The target is a heme ABC transporter ATP-binding protein from Gammaproteobacteria.

Target sequence: MITVNELSVFSRDKTLLKNIDFTLQPGQRLAVLGANGAGKSSLLKTLASERVLDEGQIWLDDQPLAEYPAQQRAKRIAVLPQQVELAFPFPVQQVVAMGRIPHGDEQHSQDLQRHAMQLMDVWHLRQRSYPSLSGGEQQRVQLARVLLQIWRPPTDAQGSELSRLLLLDECTSALDPAHQHAVMQQVKQFADHNVAVMAVLHDIALAASWADRVLLLKHGKIWAQGDVSLLAEPALLQQVYDLPGHLAQRYAEQNNAWLKAG

Starting nanobody, numbered sequentially along the chain: QVQLQESGGGLVQAGGSLRLSCAASERLSSDWQPGWYRQAPGKEREFVATIGNPLFKWYADSVKGRFTISRDNAKNTVYLQMNSLKPEDTAVYYCAAQKIFLDDSPLYWGQGTQVTVSS

Backbone model:
Amino acid sequence: MITVNELSVFSRDKTLLKNIDFTLQPGQRLAVLGANGAGKSSLLKTLASERVLDEGQIWLDDQPLAEYPAQQRAKRIAVLPQQVELAFPFPVQQVVAMGRIPHGDEQHSQDLQRHAMQLMDVWHLRQRSYPSLSGGEQQRVQLARVLLQIWRPPTDAQGSELSRLLLLDECTSALDPAHQHAVMQQVKQFADHNVAVMAVLHDIALAASWADRVLLLKHGKIWAQGDVSLLAEPALLQQVYDLPGHLAQRYAEQNNAWLKAG
Amino acid sequence: QVQLQESGGGLVQAGGSLRLSCAASERLSSDWQPGWYRQAPGKEREFVATIGNPLFKWYADSVKGRFTISRDNAKNTVYLQMNSLKPEDTAVYYCAAQKIFLDDSPLYWGQGTQVTVSS
């Protein structure tokens, strides 16, 4: 379980996040929504340990996240970034194998790598240069890398499964609609295997089609949180996005249609 | 912030050898992917070689069999051994290193070192 208690993040004189409280259970799909500048990226980067929190605490299971060594965190928390431009023209199989870097001296399973690549439909690309791939192919390669990083659940001393977290940073924003839904369906498979998933999304309808729960951010604060059905409430959409009432109504009706279809 | 400093460039006759070094200002952990690029006058910067983790070496076709990349993590240094040099290898050689698995995946460049191969 991931627990965020009274989290605040500042940058000089600006408040990026203020008093953020939520939990995320294994297998839950959380969408983080809000206008640009609402704090979505700051929240994701703080959970990824790419930004230091100023107040409050982040718990990974029963321990503060900051108490985990970086290598141990990397076995538990993976990021699918918005863009991945590799500086060097690695072959695809090497890019995927980089998912095992946190596992260091642990024996690399060639069967596990092949399986991850088959699940993401990139095994046939394994000898291709990564930059030669389409954007969609590159994204599936990155999903295979992330899958290889966190697929196997670690256990505590009592044999209980420890929590894993997958963070998505606007990874669908440059994709056409078919590719956006395909990515989110592939990500859902992580949640089906008890990985907690948090996705920063811009497309509200995509969130409505995919998420279990939502965080609606405004001005660095949680404006509302709860079941994904909140996206069918016109007043919330109007308040969070500063939409004219008639547009908020139309978006809420569209989102409600997605909720009922699934 | 990581700073990269190249050394070992110079003038050499065709068929000769040079060894380039790239020293990093901080320890490069296993999640750093270092390598070499080069740029000849009036041409685009082109890939030369990289050494990655898990241990992996990759070369441009134009340098395969002649160039060897290596790293010494204890010295925070990456090396490029260049053998059987040709006039076509004349360029400014740049060291680069990228830290992966971060949202922004930062990439750092050295200032470059001149390699000139005379006939």
């Amino acid at each position: 379980m991931i627990t965020v208690n009274e989290l605040s993040v500042f940058s000089r004189d600006k408040t990026l996040l203020k008093n953020i409280d939520f939990t995320l259970q294994p297998g839950q799909r959380l969408a983080v929504l809000g206008a640009n500048g609402a704090g979505k990226s700051s929240l994701l980067k703080t959970l990824a340990s790419e930004r230091v929190l100023d107040e409050g605490q982040i718990w990974l299971d029963d321990q503060p996240l900051a108490e985990y060594p970086a290598q141990q965190r990397a076995k538990r928390i993976a990021v699918l970034p918005q863009q991945v431009e590799l500086a060097f023209p690695f072959p695809v199989q090497q890019v995927v194998a980089m998912g095992r870097i946190p596992h260091g001296d642990e024996q690399h399973s060639q069967d596990l790598q092949r399986h991850a690549m088959q699940l993401m439909d990139v095994w046939h690309l394994r000898q291709r240069s990564y930059p030669s791939l389409s954007g969609g192919e590159q994204q599936r390669v990155q999903l295979a890398r992330v899958l290889l990083q966190i697929w196997r659940p670690p256990t505590d001393a009592q044999g209980s499964e420890l929590s894993r977290l997958l963070l998505l940073d606007e990874c669908t924003s440059a994709l056409d609609p078919a590719h956006q839904h395909a990515v989110m369906q592939q990500v859902k498979q992580f949640a089906d295997h008890n990985v907690a998933v948090m996705a920063v999304l811009h497309d509200i309808a995509l969130a409505a089609s995919w998420a279990d729960r939502v965080l609606l951010l405004k001005h660095g604060k949680i404006w509302a949180q709860g079941d994904v059905s909140l996206l069918a409430e016109p007043a919330l959409l109007q308040q969070v996005y500063d939409l004219p009432g008639h547009l908020a109504q139309r978006y809420a009706e569209q989102n409600n249609a997605w909720l009922k279809a699934g | 912030q990581v700073q990269l400093q190249e050394s070992g460039g110079g003038l050499v006759q065709a068929g000769g050898s040079l060894r380039l070094s790239c020293a990093a200002s901080e320890r490069l952990s296993s999640d750093w992917q270092p390598g070499w690029y080069r740029q000849a006058p009036g041409k685009e910067r082109e890939f030369v070689a990289t050494i990655g983790n898990p241990l992996f070496k990759w070369y441009a076709d134009s340098v395969k069999g002649r160039f060897t990349i290596s790293r010494d993590n204890a010295k925070n240094t990456v090396y490029l051994q260049m053998n059987s040099l040709k006039p076509e290898d004349t360029a400014v050689y740049y060291c680069a290193a990228q830290k992966i698995f971060l949202d922004d995946s930062p990439l750092y460049w050295g200032q470059g070192t001149q390699v000139t191969v005379s006939s």

All structures and outcomes here are computer predictions, untested by experiment.

## Candidate 1: G35->M + Q98->K

With G35->M in CDR1 and Q98->K in CDR3, predicted binding is sharply reduced. In the starting design, our first template, G35 grazes target F88, while Q98 rests against target L86 and A87 and hydrogen-bonds to the backbone of E85 and A87. The variant has no reliable bound pose, and the two substitutions' effects cannot be separated here.

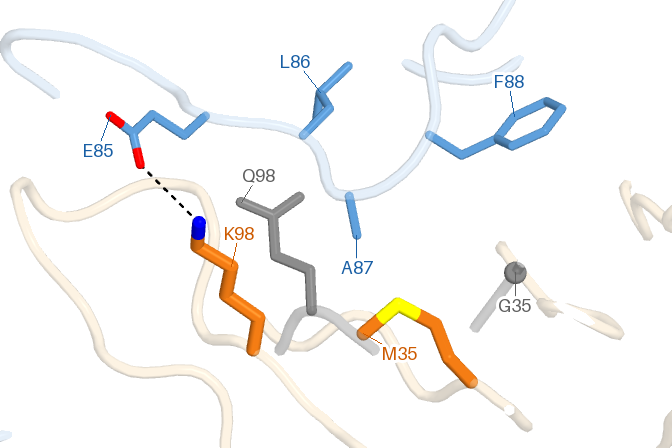
G35->M + Q98->K near target E85 to F88, with old side chains gray, new ones orange and target residues blue. These views use one predicted model apiece and draw its polar contacts as dashes; the text follows the consensus of the predictions, so the two can differ.

## Candidate 2: Q98->I

Q98->I alone has a strongly negative predicted effect, and the nanobody cannot be placed with confidence. Isoleucine's side chain cannot hydrogen-bond, which suggests that glutamine's amide matters for engaging this loop's backbone in the target.

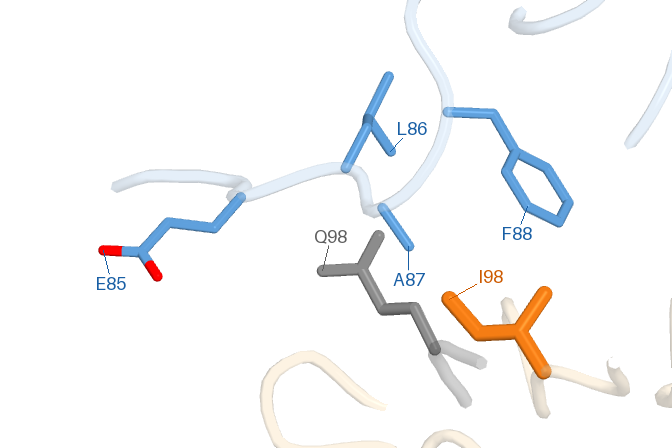
Q98->I beside target E85, L86, A87 and F88.

## Candidate 3: T50->M

T50->M in CDR2 reduces predicted binding. Threonine sits against target F88 and F90, whereas methionine yields no dependable pose. The longer side chain may not fit beside those rings.

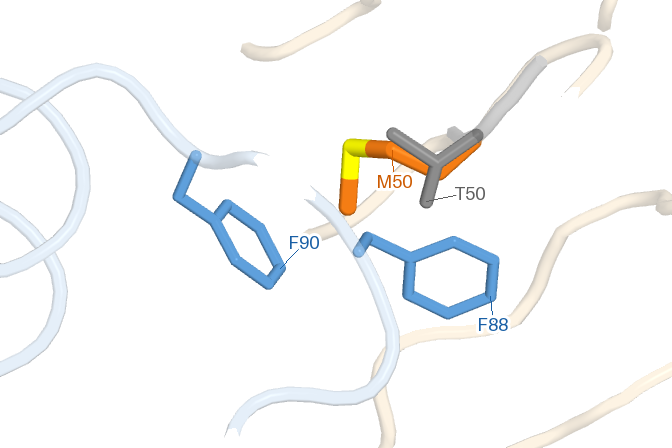
T50->M next to target F88 and F90.

## Candidate 4: P54->M

For P54->M, also in CDR2, the predicted effect is negative. Proline contacts target A97, and its backbone hydrogen-bonds to target Q94. Methionine makes no consistent contact, so proline's rigidity may help hold the loop against this helix.

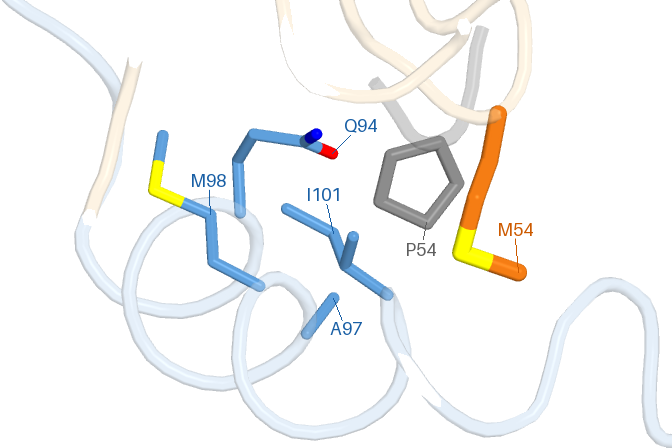
P54->M near target Q94, A97, M98 and I101.

## Candidate 5: Q33->A

Shortening a CDR1 side chain with Q33->A reduces predicted binding. Glutamine touches target F90 and M98, while alanine touches F88 and F90. Losing the reach to M98 may be costly in this template.

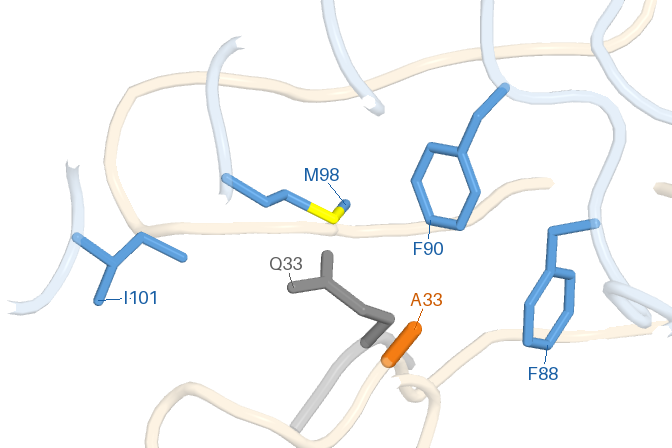
Q33->A with target F88, F90, M98 and I101.

## Candidate 6: P34->W

P34->W in CDR1 improves predicted binding, and this candidate becomes the template. Both proline and tryptophan only brush target F88, so direct contact does not explain the result. Elsewhere, binder F56 gains contact with target I101, hinting at an indirect effect on how the loops sit.

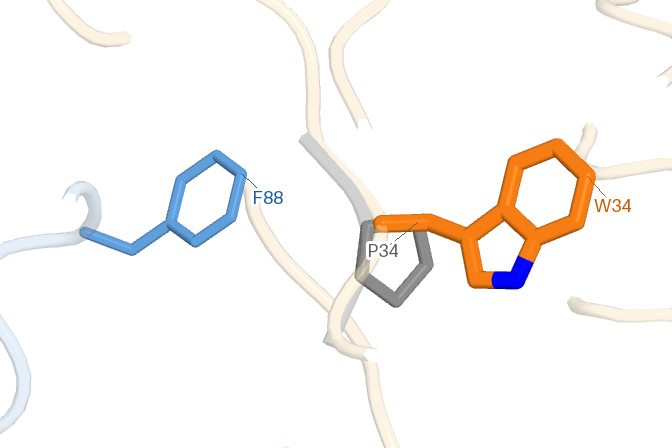
P34->W near target F88.

## Candidate 7: G35->P + W58->Y

Pairing G35->P with W58->Y in CDR2 greatly reduces predicted binding. G35 lies at the edge of target F88, and W58 covers target F90 and P91 while hydrogen-bonding to the backbone of P89. No trustworthy pose remains afterward. Proline could distort the binder's backbone, or tyrosine could miss tryptophan's hydrogen bond, but neither change is isolated.

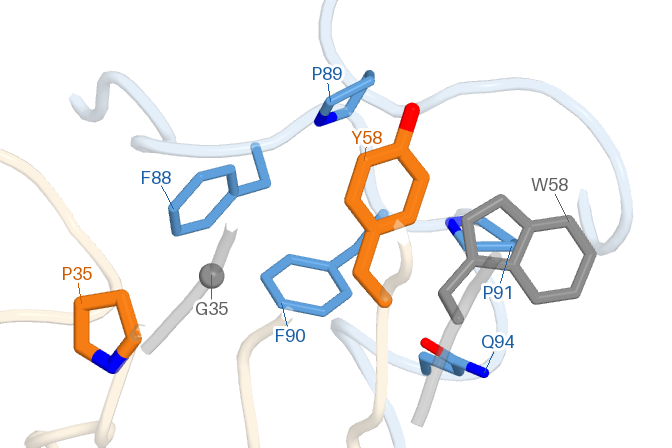
G35->P + W58->Y beside target F88, P89, F90 and P91.

## Candidate 8: G35->M

On its own, G35->M has a strongly negative predicted effect. Glycine's glancing contact with target F88 gives way to an uncertain pose. Every candidate replacing G35 fares badly, suggesting that this position needs glycine's small size or backbone freedom.

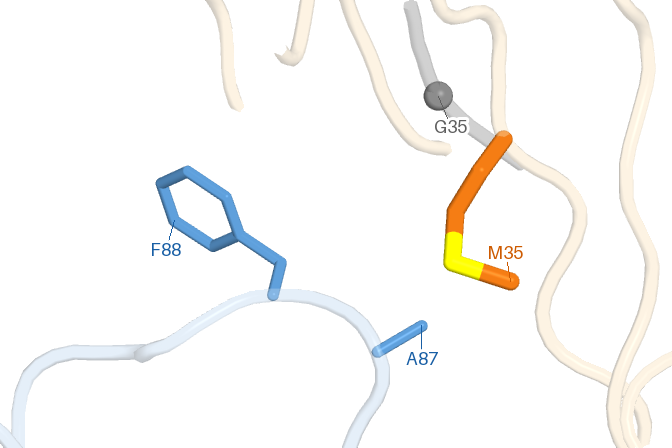
G35->M next to target A87 and F88.

## Candidate 9: Q33->A + I100->L

Predicted binding is improved by Q33->A together with I100->L in CDR3, and both enter the template. Binder position 33 contacts target F88 and F90 before and after. I100 rests on target L86, whereas leucine only skims L86 and M98.

The surrounding interface shifts too. The backbone of binder K57 gains a hydrogen bond to target Q94, and binder D103 gains one to the backbone of target Q83. Against that, binder F47, W58 and Q98 lose some packing, and binder D104 approaches the like-charged target E85.

Why does alanine fare differently than in candidate 5? By now Q33 no longer reaches target M98, so shortening it may cost less. Leucine could also be responsible.

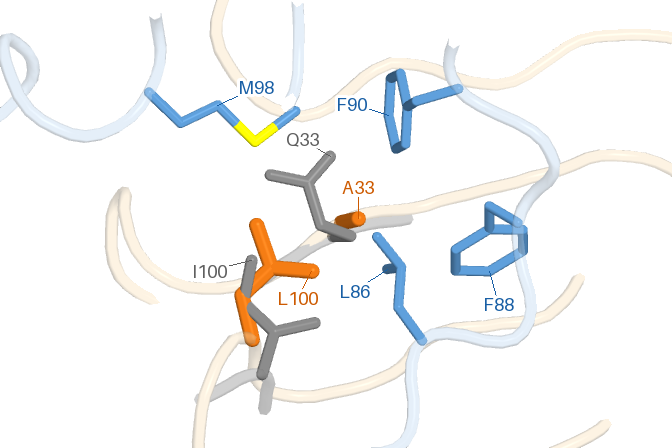
Q33->A + I100->L among target L86, F88, F90 and M98.

## Candidate 10: N53->Y + L100->V

The predicted effect of N53->Y in CDR2 plus L100->V is negative. Asparagine contacts only target I101. Tyrosine spreads across target A97, M98, R100 and I101, hydrogen-bonding to the backbone of R100 and G104 and, through its own backbone, to Q94. Valine settles against target L86.

Meanwhile, binder F56 loses target A97, M98 and I101 and shifts to P91. Tyrosine may be displacing a neighbor that suits the helix better, though valine could share the blame.

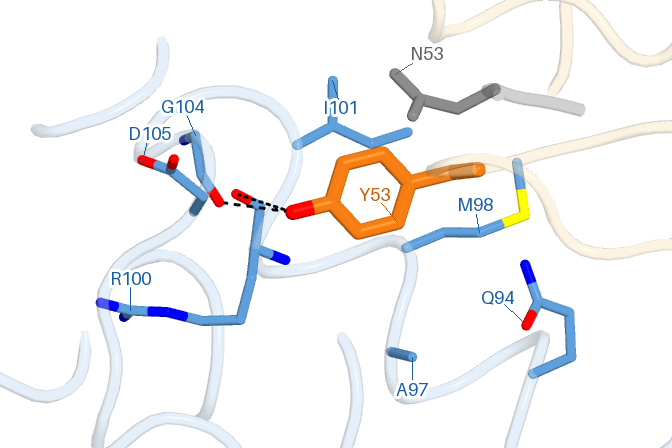
N53->Y with target Q94, A97, M98, R100, I101 and G104.

## Candidate 11: L100->I + D103->R

Combining L100->I and D103->R in CDR3 reduces predicted binding. Isoleucine makes firmer contact with target M98. Arginine turns aspartate's unfavorable proximity to target D169 into a salt bridge, but gives up the hydrogen bond to the backbone of target Q83 and lies near the positive target K45. It may simply trade one repulsion for another, and undoing leucine may also matter.

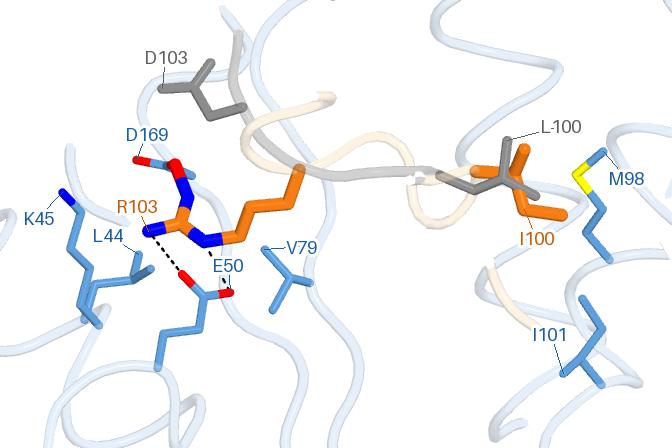
L100->I + D103->R near target K45, E50, M98 and D169.

## Candidate 12: A96->L + F101->W

Enlarging two CDR3 side chains through A96->L + F101->W has a negative predicted effect. Leucine keeps alanine's contact with target F88. Tryptophan retains phenylalanine's contacts with target V95, M98, Q142 and R145 and adds V84 and L86. However, binder F56 loses target A97 and I101, and binder K57 loses its bond to target Q94. The added bulk may lever CDR2 away from the helix.

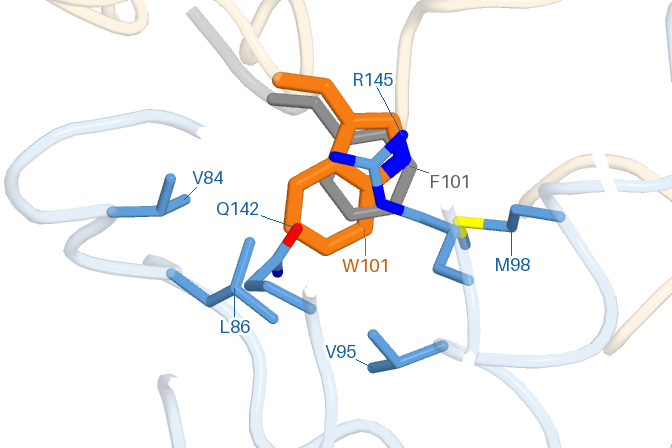
F101->W among target V84, L86, V95, M98, Q142 and R145.

## Candidate 13: S30->D + L107->W

S30->D in CDR1 and L107->W in CDR3 leave predicted binding essentially unchanged, so the template stays. Serine has no lasting contact, and aspartate only grazes target I101. Leucine's contacts with target A87 and F88 become tryptophan's with L86 and A87. Despite some extra packing by binder F47 and Q98, this looks like an even exchange.

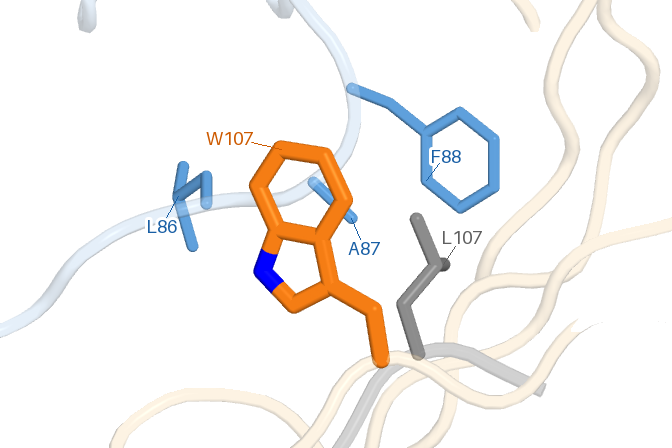
L107->W beside target L86, A87 and F88.

## Candidate 14: F56->P

With F56->P in CDR2, predicted binding is greatly reduced. Phenylalanine lies across target Q94, A97, M98 and I101, but proline reaches only Q94. The hydrogen bonds from binder K57 and D103 also disappear. Removing the ring probably uncovers a largely hydrophobic helix face, and proline may bend the loop as well.

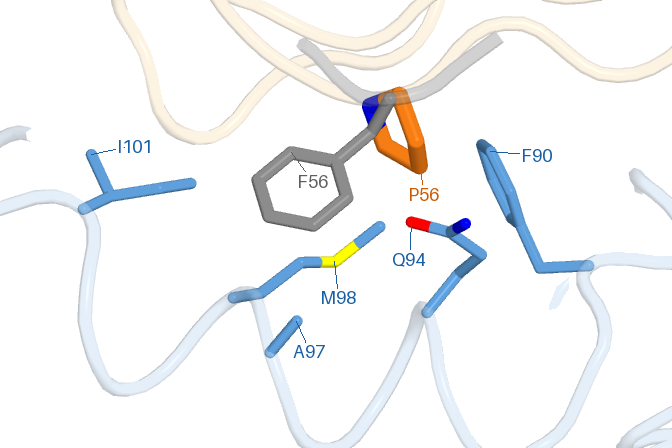
F56->P with target F90, Q94, A97, M98 and I101.

## Candidate 15: L102->R + D103->E

The CDR3 pair L102->R + D103->E has a positive predicted effect, and both are kept. Binder position 102 exchanges contact with target E50 for a backbone-to-backbone hydrogen bond with target E85. Glutamate replaces aspartate's bond to target Q83 with a salt bridge to target K45, perhaps thanks to its longer reach, while remaining near target D169.

Together these gains appear to outweigh losing binder Q98's bond to target E85 and binder L107's contact with target A87. Neither substitution can be credited alone.

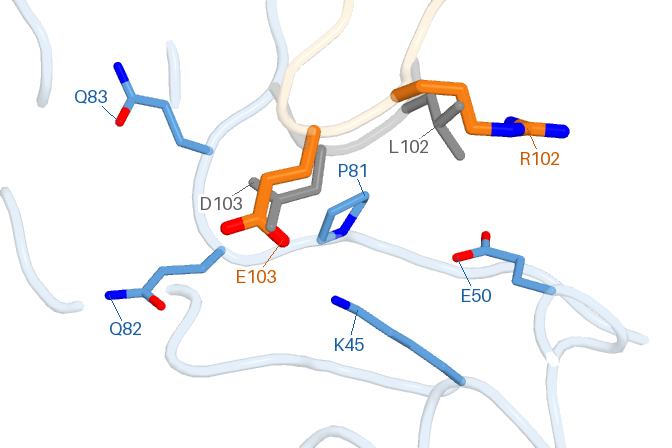
L102->R + D103->E near target K45, E50 and Q83.

## The resulting design

Candidate 15 ranks best overall, with predicted binding greatly improved over the start. It carries Q33->A + P34->W + I100->L + L102->R + D103->E.

Final sequence: QVQLQESGGGLVQAGGSLRLSCAASERLSSDWAWGWYRQAPGKEREFVATIGNPLFKWYADSVKGRFTISRDNAKNTVYLQMNSLKPEDTAVYYCAAQKLFREDSPLYWGQGTQVTVSS

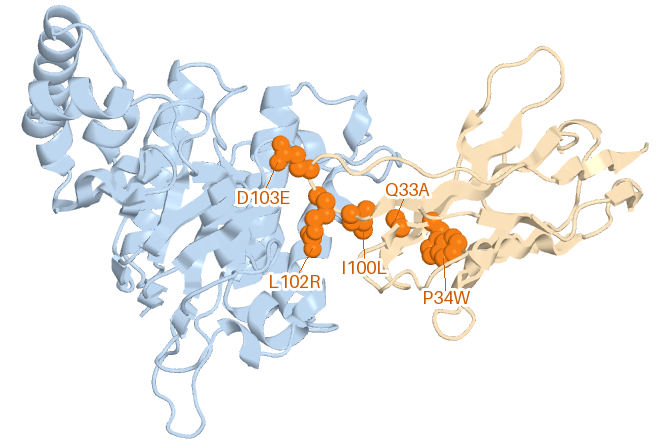
The final complex, with the target pale blue, the binder pale orange and side chains that differ from the start as orange spheres.

## What this target wants

Around the target's loop from E85 to P91, the predictions favor compact binder residues near F88 and F90 (A33, G35, T50 and A96), flanked by aromatic Y37, F47 and W58. Binder Q98 supplies an amide for the loop's backbone, and W34 seems to help indirectly.

On the target's helices, they favor phenylalanine at binder positions 56 and 101, with K57's backbone bonding to target Q94. In CDR3 they favor L100, introduced alongside A33, and the pair R102 and E103, which puts an acid within reach of target K45.

They argue against replacing binder G35 or Q98, putting methionine at 50 or 54, or putting proline at 56. They also disfavor combinations that add bulk and contacts while pulling binder F56 off its helix.